Engineer: The target is a polyketide cyclase from Rhizobiaceae, possibly a single domain of it: MSKSYVAVYTATLAASPERIWSVVRDFAALASWNPIAHESRLLADGERELVTTDGTTVRELLISSDDGARHLTYQMVTFPIPVSEQTNQIQVRPGVSADEASIRFEASFVPVNGVDSEVVMGINLSAFAAASRGLADYLGVALVRASL

The starting nanobody, numbered sequentially along its chain, is: QVQLVESGGGSVQAGGSLRLSCAASGTTLEDYIVGWFRQAPGKEREGVAALIPLVNATYYADSVKGRFTVSLDNAKNTVYLQMNSLKPEDTALYYCAASLPNFFTLLRDKGYRYWGQGTQVTVSA

Predicted starting complex, target first:
Amino acid sequence: MSKSYVAVYTATLAASPERIWSVVRDFAALASWNPIAHESRLLADGERELVTTDGTTVRELLISSDDGARHLTYQMVTFPIPVSEQTNQIQVRPGVSADEASIRFEASFVPVNGVDSEVVMGINLSAFAAASRGLADYLGVALVRASL
Amino acid sequence: QVQLVESGGGSVQAGGSLRLSCAASGTTLEDYIVGWFRQAPGKEREGVAALIPLVNATYYADSVKGRFTVSLDNAKNTVYLQMNSLKPEDTALYYCAASLPNFFTLLRDKGYRYWGQGTQVTVSA
Repeated sequence: MSKSYVAVYTATLAASPERIWSVVRDFAALASWNPIAHESRLLADGERELVTTDGTTVRELLISSDDGARHLTYQMVTFPIPVSEQTNQIQVRPGVSADEASIRFEASFVPVNGVDSEVVMGINLSAFAAASRGLADYLGVALVRASL
Repeated sequence: QVQLVESGGGSVQAGGSLRLSCAASGTTLEDYIVGWFRQAPGKEREGVAALIPLVNATYYADSVKGRFTVSLDNAKNTVYLQMNSLKPEDTALYYCAASLPNFFTLLRDKGYRYWGQGTQVTVSA
């Protein structure tokens, strides 16, 4: 009986939802904006391969991508953190004005036996925070606010 | 370029206290996982404490739990290791280290990319 957990991080950027989505929807181009990776590329069958800044090769599978909803789901194929399963979602939504939008990162994960879920929670939330700052920097816009 | 500089090492009698500092430049430590490590002569480097600042989570080796405390001062971009009730076996060269998340980086030195130069702690009986 494996217990799963959810980590959620939401950042508001001074950019339109269209600008944000245009960047994050490109599954192959992760390394252009997300500082956890220095290389990324598309593989066959909806997978991407990325090389993290410490040199670890990671593979992730795109499960779904919906341009109308500005939502995508992907899952870990290889596990660079101590989970036996992890599925992630990205949701972009309009903000209070045309020049503001939110990006919501979610990880649903199962820690490997003996690993404290709060450790995996902290790793995921920190990675999403870094991704949000990287995205804002890439777009040349302010990170207006963020919440856990 | 991320740079880490430790300070605060020195000599102290057993039972004493020291506070180590690790000042960072070139990045904001709040986004990182930060660890303290130590290496005694002839021994492998071992993890002592780790901090995930974003969620204020801390982790300690069993040998220092209850005696050592790690914390972050965001305004100074500096991590501290408060060491109380020091013992001769705490004598070692102490390093701070930092890595972006997405690693098994807590008390495992192999996951850390950035390292300070180290500061010596000597505890006499």

Where does it sit?

Analyst: Against a target helix spanning roughly Glu118 to Arg133, and the loops beside it. CDR1 and CDR2 meet the helix, while CDR3 touches both helix and loops. All structures and effects on binding here come from a computer model, not from measurement.

Engineer: What does Val55→Met/Asn102→Glu/Phe104→Tyr do?

Analyst: It is predicted to diminish binding sharply. In CDR2, Val55 rests against target Gly122 and Leu125. In CDR3, Asn102 grazes target Ile36, Ile81 and Ile123, and Phe104 grazes target Pro80. The mutant has no reliable placement, so blame cannot be assigned.

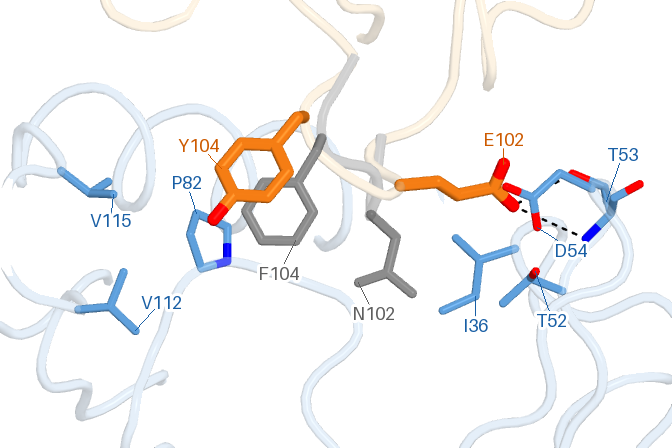
Asn102→Glu/Phe104→Tyr near target Ile36, Asp54 and Pro82, with old side chains gray, new ones orange and target residues blue. Dashes in these pictures mark polar contacts in a single prediction; some don't hold up in repeat predictions, and the text doesn't count them.

Engineer: And Ile52→Tyr/Asn102→Ile?

Analyst: This pair is predicted to diminish binding, so the start remains the incumbent. Ile52 in CDR2 lies on target Gly122, where the helix backbone is exposed. A tyrosine may be too bulky there, but the docking is uncertain and position 102 also changes.

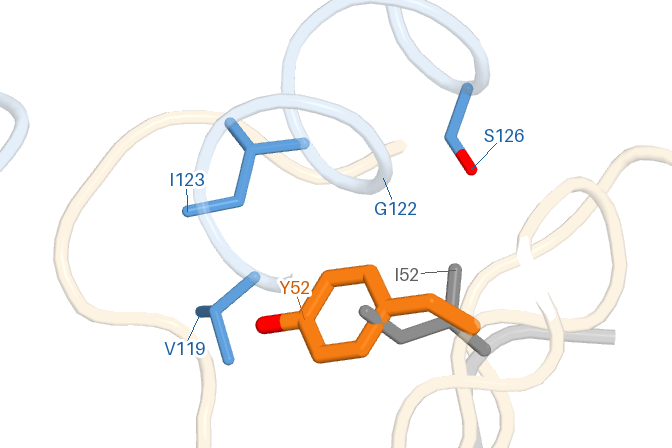
Ile52→Tyr with target Val119, Gly122, Ile123 and Ser126.

Engineer: What about Tyr59→Trp/Phe103→Leu?

Analyst: The model expects it to diminish binding. Tyr59 in CDR2 covers target Val119, and Phe103 in CDR3 leans on target Thr52. One ring grows and the other disappears, and with no trustworthy pose I cannot say which matters.

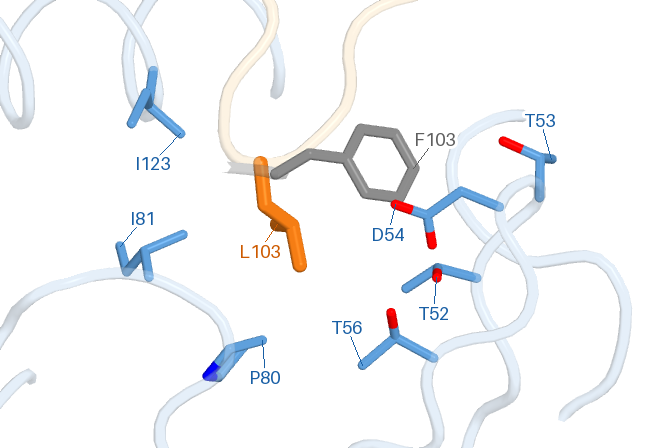
Phe103→Leu with target Thr52, Asp54 and Ile81.

Engineer: Leu106→Phe on its own?

Analyst: That is predicted to diminish binding. Leu106 in CDR3 only brushes target Val119, yet the mutant cannot be placed with confidence. Perhaps a rigid ring fits poorly beside the helix.

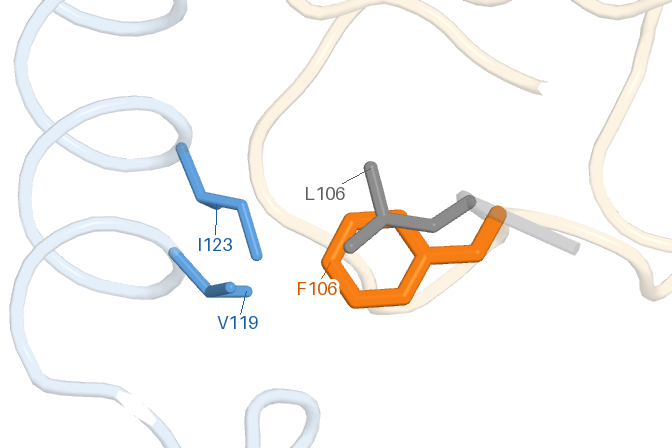
Leu106→Phe with target Val119 and Ile123.

Engineer: How does Thr28→Ile/Asn102→Gly fare?

Analyst: It is predicted to boost binding and becomes the incumbent. Position 28 in CDR1 makes no lasting contact before or after. Gly102 keeps the asparagine's light contacts and also skims target Ser126 and Ala127, which the binder's Pro101 releases. The binder's Asp31 gains a backbone hydrogen bond with target Ser126. Glycine may let CDR3 settle differently, though neither mutation is isolated.

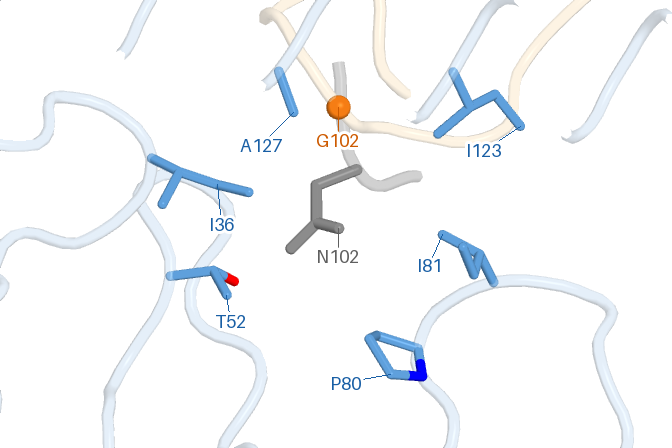
Asn102→Gly with target Ile36, Ile81, Ile123 and Ala127.

Engineer: From there, Leu54→Val?

Analyst: The prediction is that it greatly diminishes binding. Leu54 in CDR2 nestles against target Leu125 and Leu148, whereas valine just grazes target Tyr9 and Ala146. The binder shifts and its Asp31 loses that hydrogen bond. This hydrophobic patch seems to need leucine's reach.

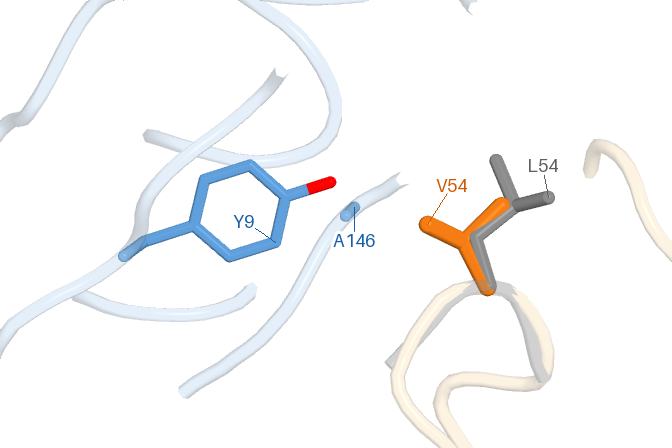
Leu54→Val with target Tyr9 and Ala146, the old binder laid onto the new pose.

Engineer: Phe103→His/Leu106→Ile?

Analyst: Together they are predicted to diminish binding. Phe103 lies against target Thr52 and Asp54, but the smaller, more polar histidine only skims target Asp54 and Ile123. Ile106 keeps leucine's contact with target Val119, while the binder's Phe104 loses its own. Looser packing is a plausible cause.

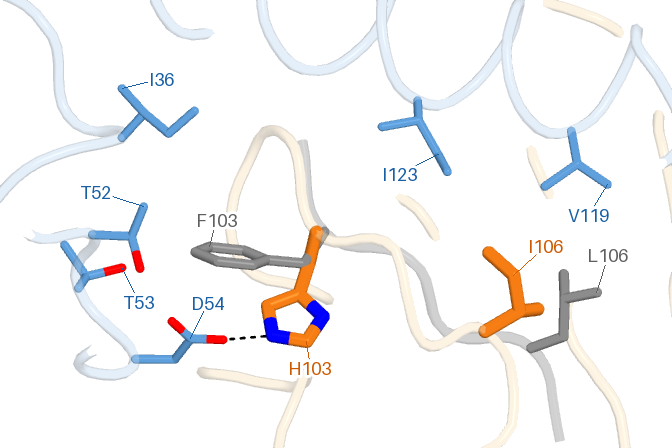
Phe103→His/Leu106→Ile with target Thr52, Asp54, Val119 and Ile123.

Engineer: What happens with Gly102→Asp?

Analyst: It is expected to diminish binding. Where glycine makes only glancing contacts, aspartate presses on the target's hydrophobic Ile36 and brings its negative charge near target Asp54, which probably repels it. The binder's Tyr59 also loses a hydrogen bond to target Asp116.

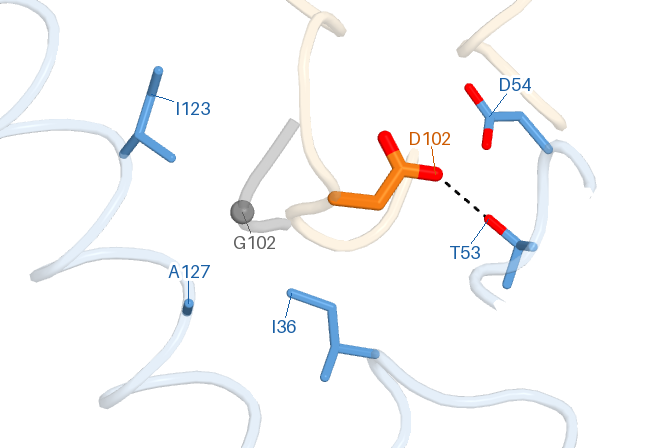
Gly102→Asp with target Ile36, Thr53 and Asp54.

Engineer: And Ile52→Trp/Leu54→Met?

Analyst: These are predicted to diminish binding heavily. Ile52 fits against target Val119 and Gly122, and Leu54 against target Leu125 and Leu148. No dependable pose emerges. Crowding by an aromatic ring at 52 would also fit the tyrosine mutant, but both carry a second mutation.

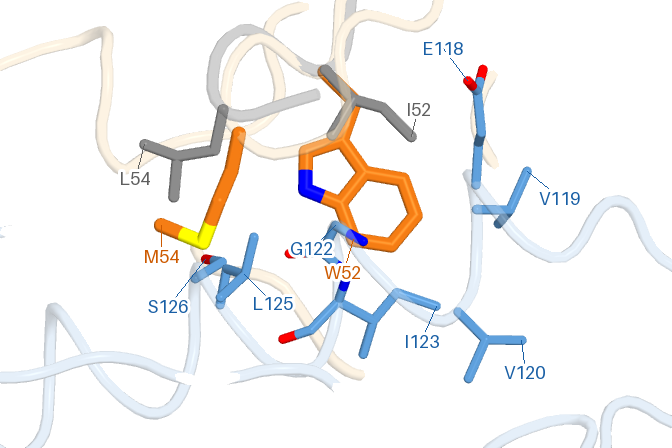
Ile52→Trp/Leu54→Met with target Val119, Gly122 and Leu125, the mutant laid onto the earlier design's pose.

Engineer: Pro101→Ser/Phe103→Leu?

Analyst: This mutant is predicted to diminish binding. Pro101 in CDR3 sits on target Ala130, while serine merely brushes target Pro35, Ile36 and Thr53. Leu103 leaves target Thr52 and Asp54 for Ile36, Ile81 and Ala127, and the binder moves. Losing proline's rigidity may let the loop rearrange, though the leucine could contribute.

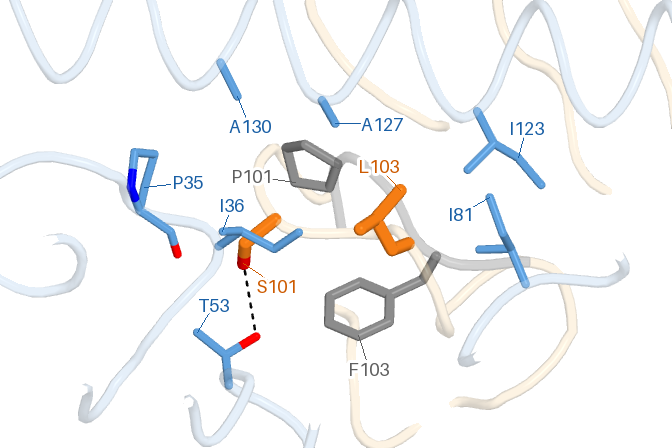
Pro101→Ser/Phe103→Leu with target Pro35, Ile36, Ile81 and Ala130.

Engineer: What of Leu54→Phe/Gly102→Lys?

Analyst: The model has it diminishing binding severely, with no credible placement. A ring replaces the leucine against target Leu125 and Leu148, and a long, charged chain replaces the glycine near the target's isoleucines. Either could disrupt the fit.

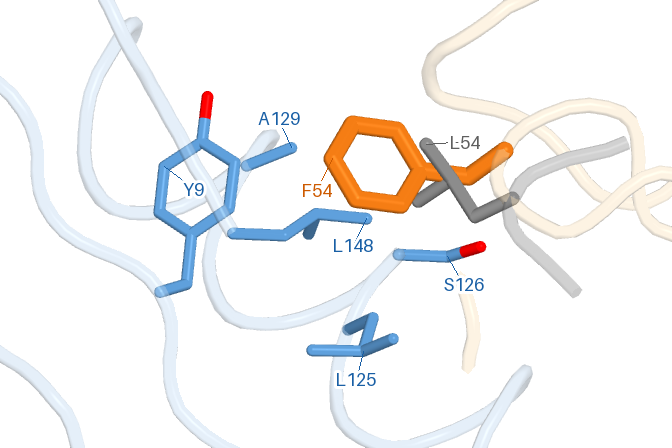
Leu54→Phe with target Tyr9, Leu125 and Leu148.

Engineer: And Phe104→Tyr alone?

Analyst: It is predicted to boost binding strongly and is carried forward. Phe104 contacts target Pro82, Val119 and Ile123, and tyrosine keeps Pro82 and Ile123. CDR2 readjusts, with Ile52 reaching target Ser126, Leu54 target Ala129, and Val55 target Leu125. The added hydroxyl shows no hydrogen bond in this pose, so the contacts do not fully explain the gain. The same mutation appears in the first mutant, where its companions or the different background may mask its value.

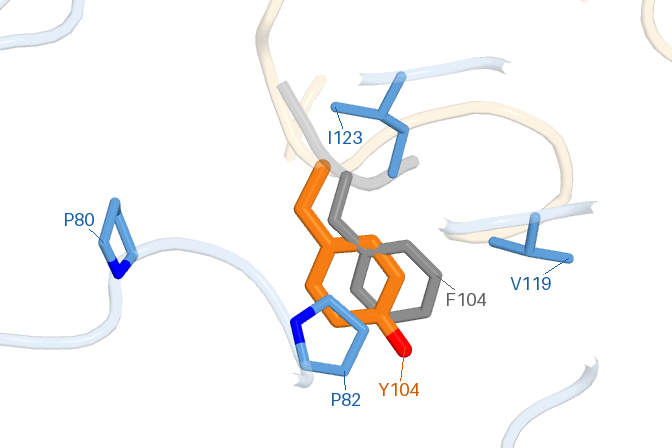
Phe104→Tyr with target Pro80, Pro82, Val119 and Ile123.

Engineer: What does Ala57→Leu do?

Analyst: It is predicted to diminish binding. Ala57 in CDR2 has no stable contact, and leucine reaches target Glu118. But the binder shifts, undoing those recent contacts of Ile52, Leu54 and Val55. Although its Ile28 now meets target Arg133, the trade appears unfavorable in this background.

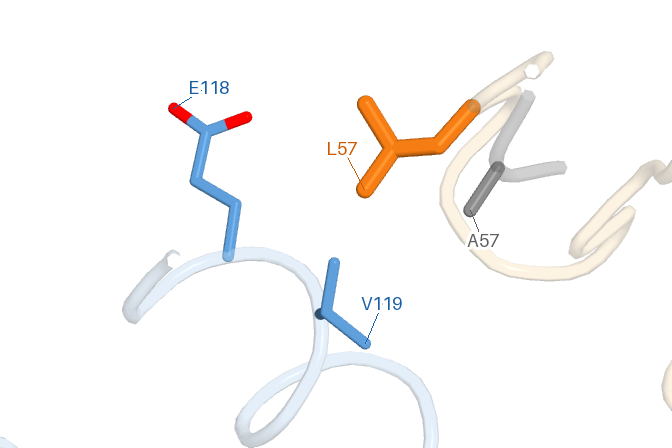
Ala57→Leu with target Glu118 and Val119.

Engineer: Leu100→His/Pro101→Tyr/Gly102→Val?

Analyst: That CDR3 rewrite is predicted to diminish binding substantially. Leu100 grazes target Thr53, whereas histidine rests on target Ala130. Pro101 lies on target Ser126 and Ala130, but tyrosine goes to target Ile36. Gly102's backbone hydrogen bond with target Ser126 vanishes, valine only skimming target Ile81 and Ile123. The pose moves, suggesting that the compact proline and glycine help seat this loop.

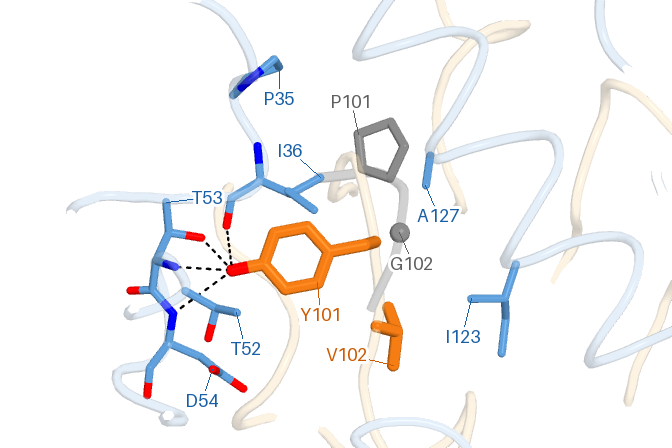
Pro101→Tyr/Gly102→Val with target Pro35, Ile36, Ile123 and Ala127.

Engineer: How about Ala57→Leu/Gly111→His/Arg113→Thr?

Analyst: It is predicted to boost binding markedly, making it the incumbent. The binder shifts, and Leu57 contacts both target Glu118 and Val119. In CDR3, Gly111 has no steady partner, but histidine hydrogen-bonds to target Asp54. Thr113 gives up arginine's hydrogen bond to the backbone of target Thr53 and just brushes that residue. CDR1 gains contacts with target Ala129, Ala130 and Arg133. Since Leu57 alone is unfavorable, the gain seems to need one or both CDR3 mutations, perhaps with histidine anchoring the shifted pose.

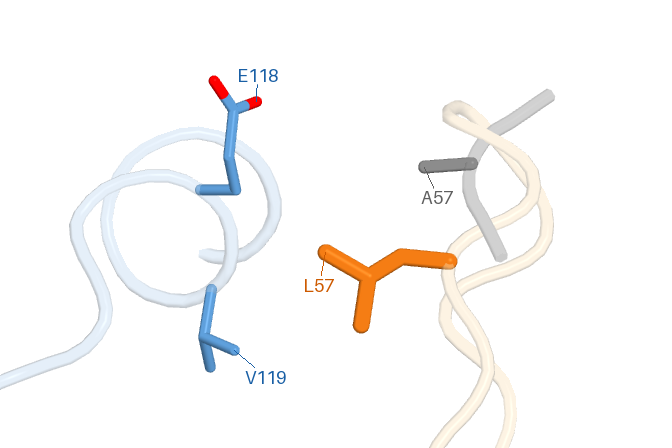
Ala57→Leu with target Glu118 and Val119.

Engineer: And Asp31→Leu/Thr113→Gln?

Analyst: Predicted binding is essentially unchanged, so the incumbent stays. Asp31 contacts target Ala129 and Ala130 and forms a salt bridge with target Arg133. Leucine lies against Ala129 and Arg133 instead, while the binder's Ile28 loses Arg133. Gln113, like threonine, only grazes target Thr53. Nonpolar packing may make up for the lost charge pair.

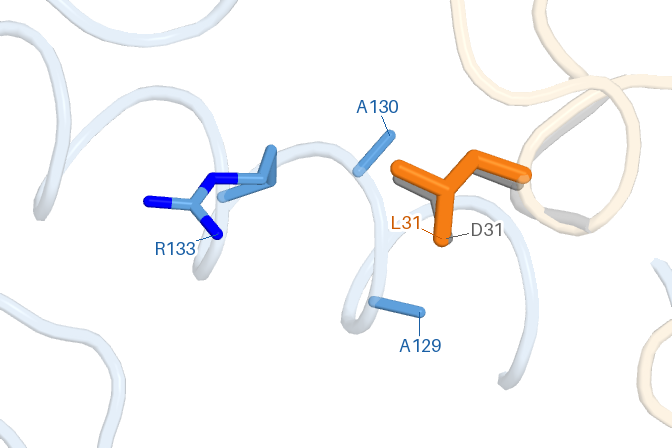
Asp31→Leu with target Ala129, Ala130 and Arg133.

Engineer: Which design is best overall?

Analyst: The one carrying Thr28→Ile/Ala57→Leu/Asn102→Gly/Phe104→Tyr/Gly111→His/Arg113→Thr. It is predicted to bind far better than the start, with a confidently modelled interface: QVQLVESGGGSVQAGGSLRLSCAASGTILEDYIVGWFRQAPGKEREGVAALIPLVNLTYYADSVKGRFTVSLDNAKNTVYLQMNSLKPEDTALYYCAASLPGFYTLLRDKHYTYWGQGTQVTVSA

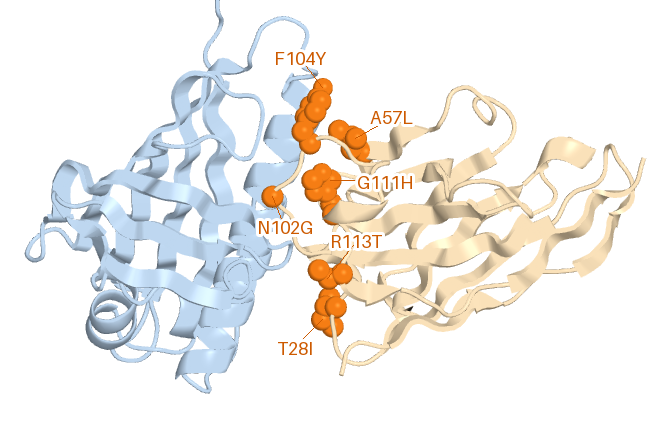
The whole final complex, target pale blue and binder pale orange, with side chains that differ from the start as orange spheres.

Engineer: So what does this target want from a binder?

Analyst: The predictions favor aliphatic side chains along the helix: the binder's Ile52 and Val55 over target Gly122, Leu106 at target Val119, and Leu54 reaching target Tyr9, Leu125 and Leu148. In CDR3 they favor Leu100 against target Pro35 and Ile36, followed by compact Pro101 and Gly102. Tyrosine at 104 has the clearest individual support. In the final pose it lies among target Pro82, Val115, Val119, Val120 and Ile123 and hydrogen-bonds to the backbone of target Asp116.

Leu57 is favored only in the company of His111 and Thr113, with the histidine pairing with target Asp54. Near target Arg133, binder position 31 appears to accept either aspartate or leucine.

The predictions argue against shortening Leu54, placing a negative charge at 102 or putting phenylalanine at 106. Aromatics at 52 and replacements for Pro101 or Phe103 also look unfavorable, although that evidence comes only from combined mutations.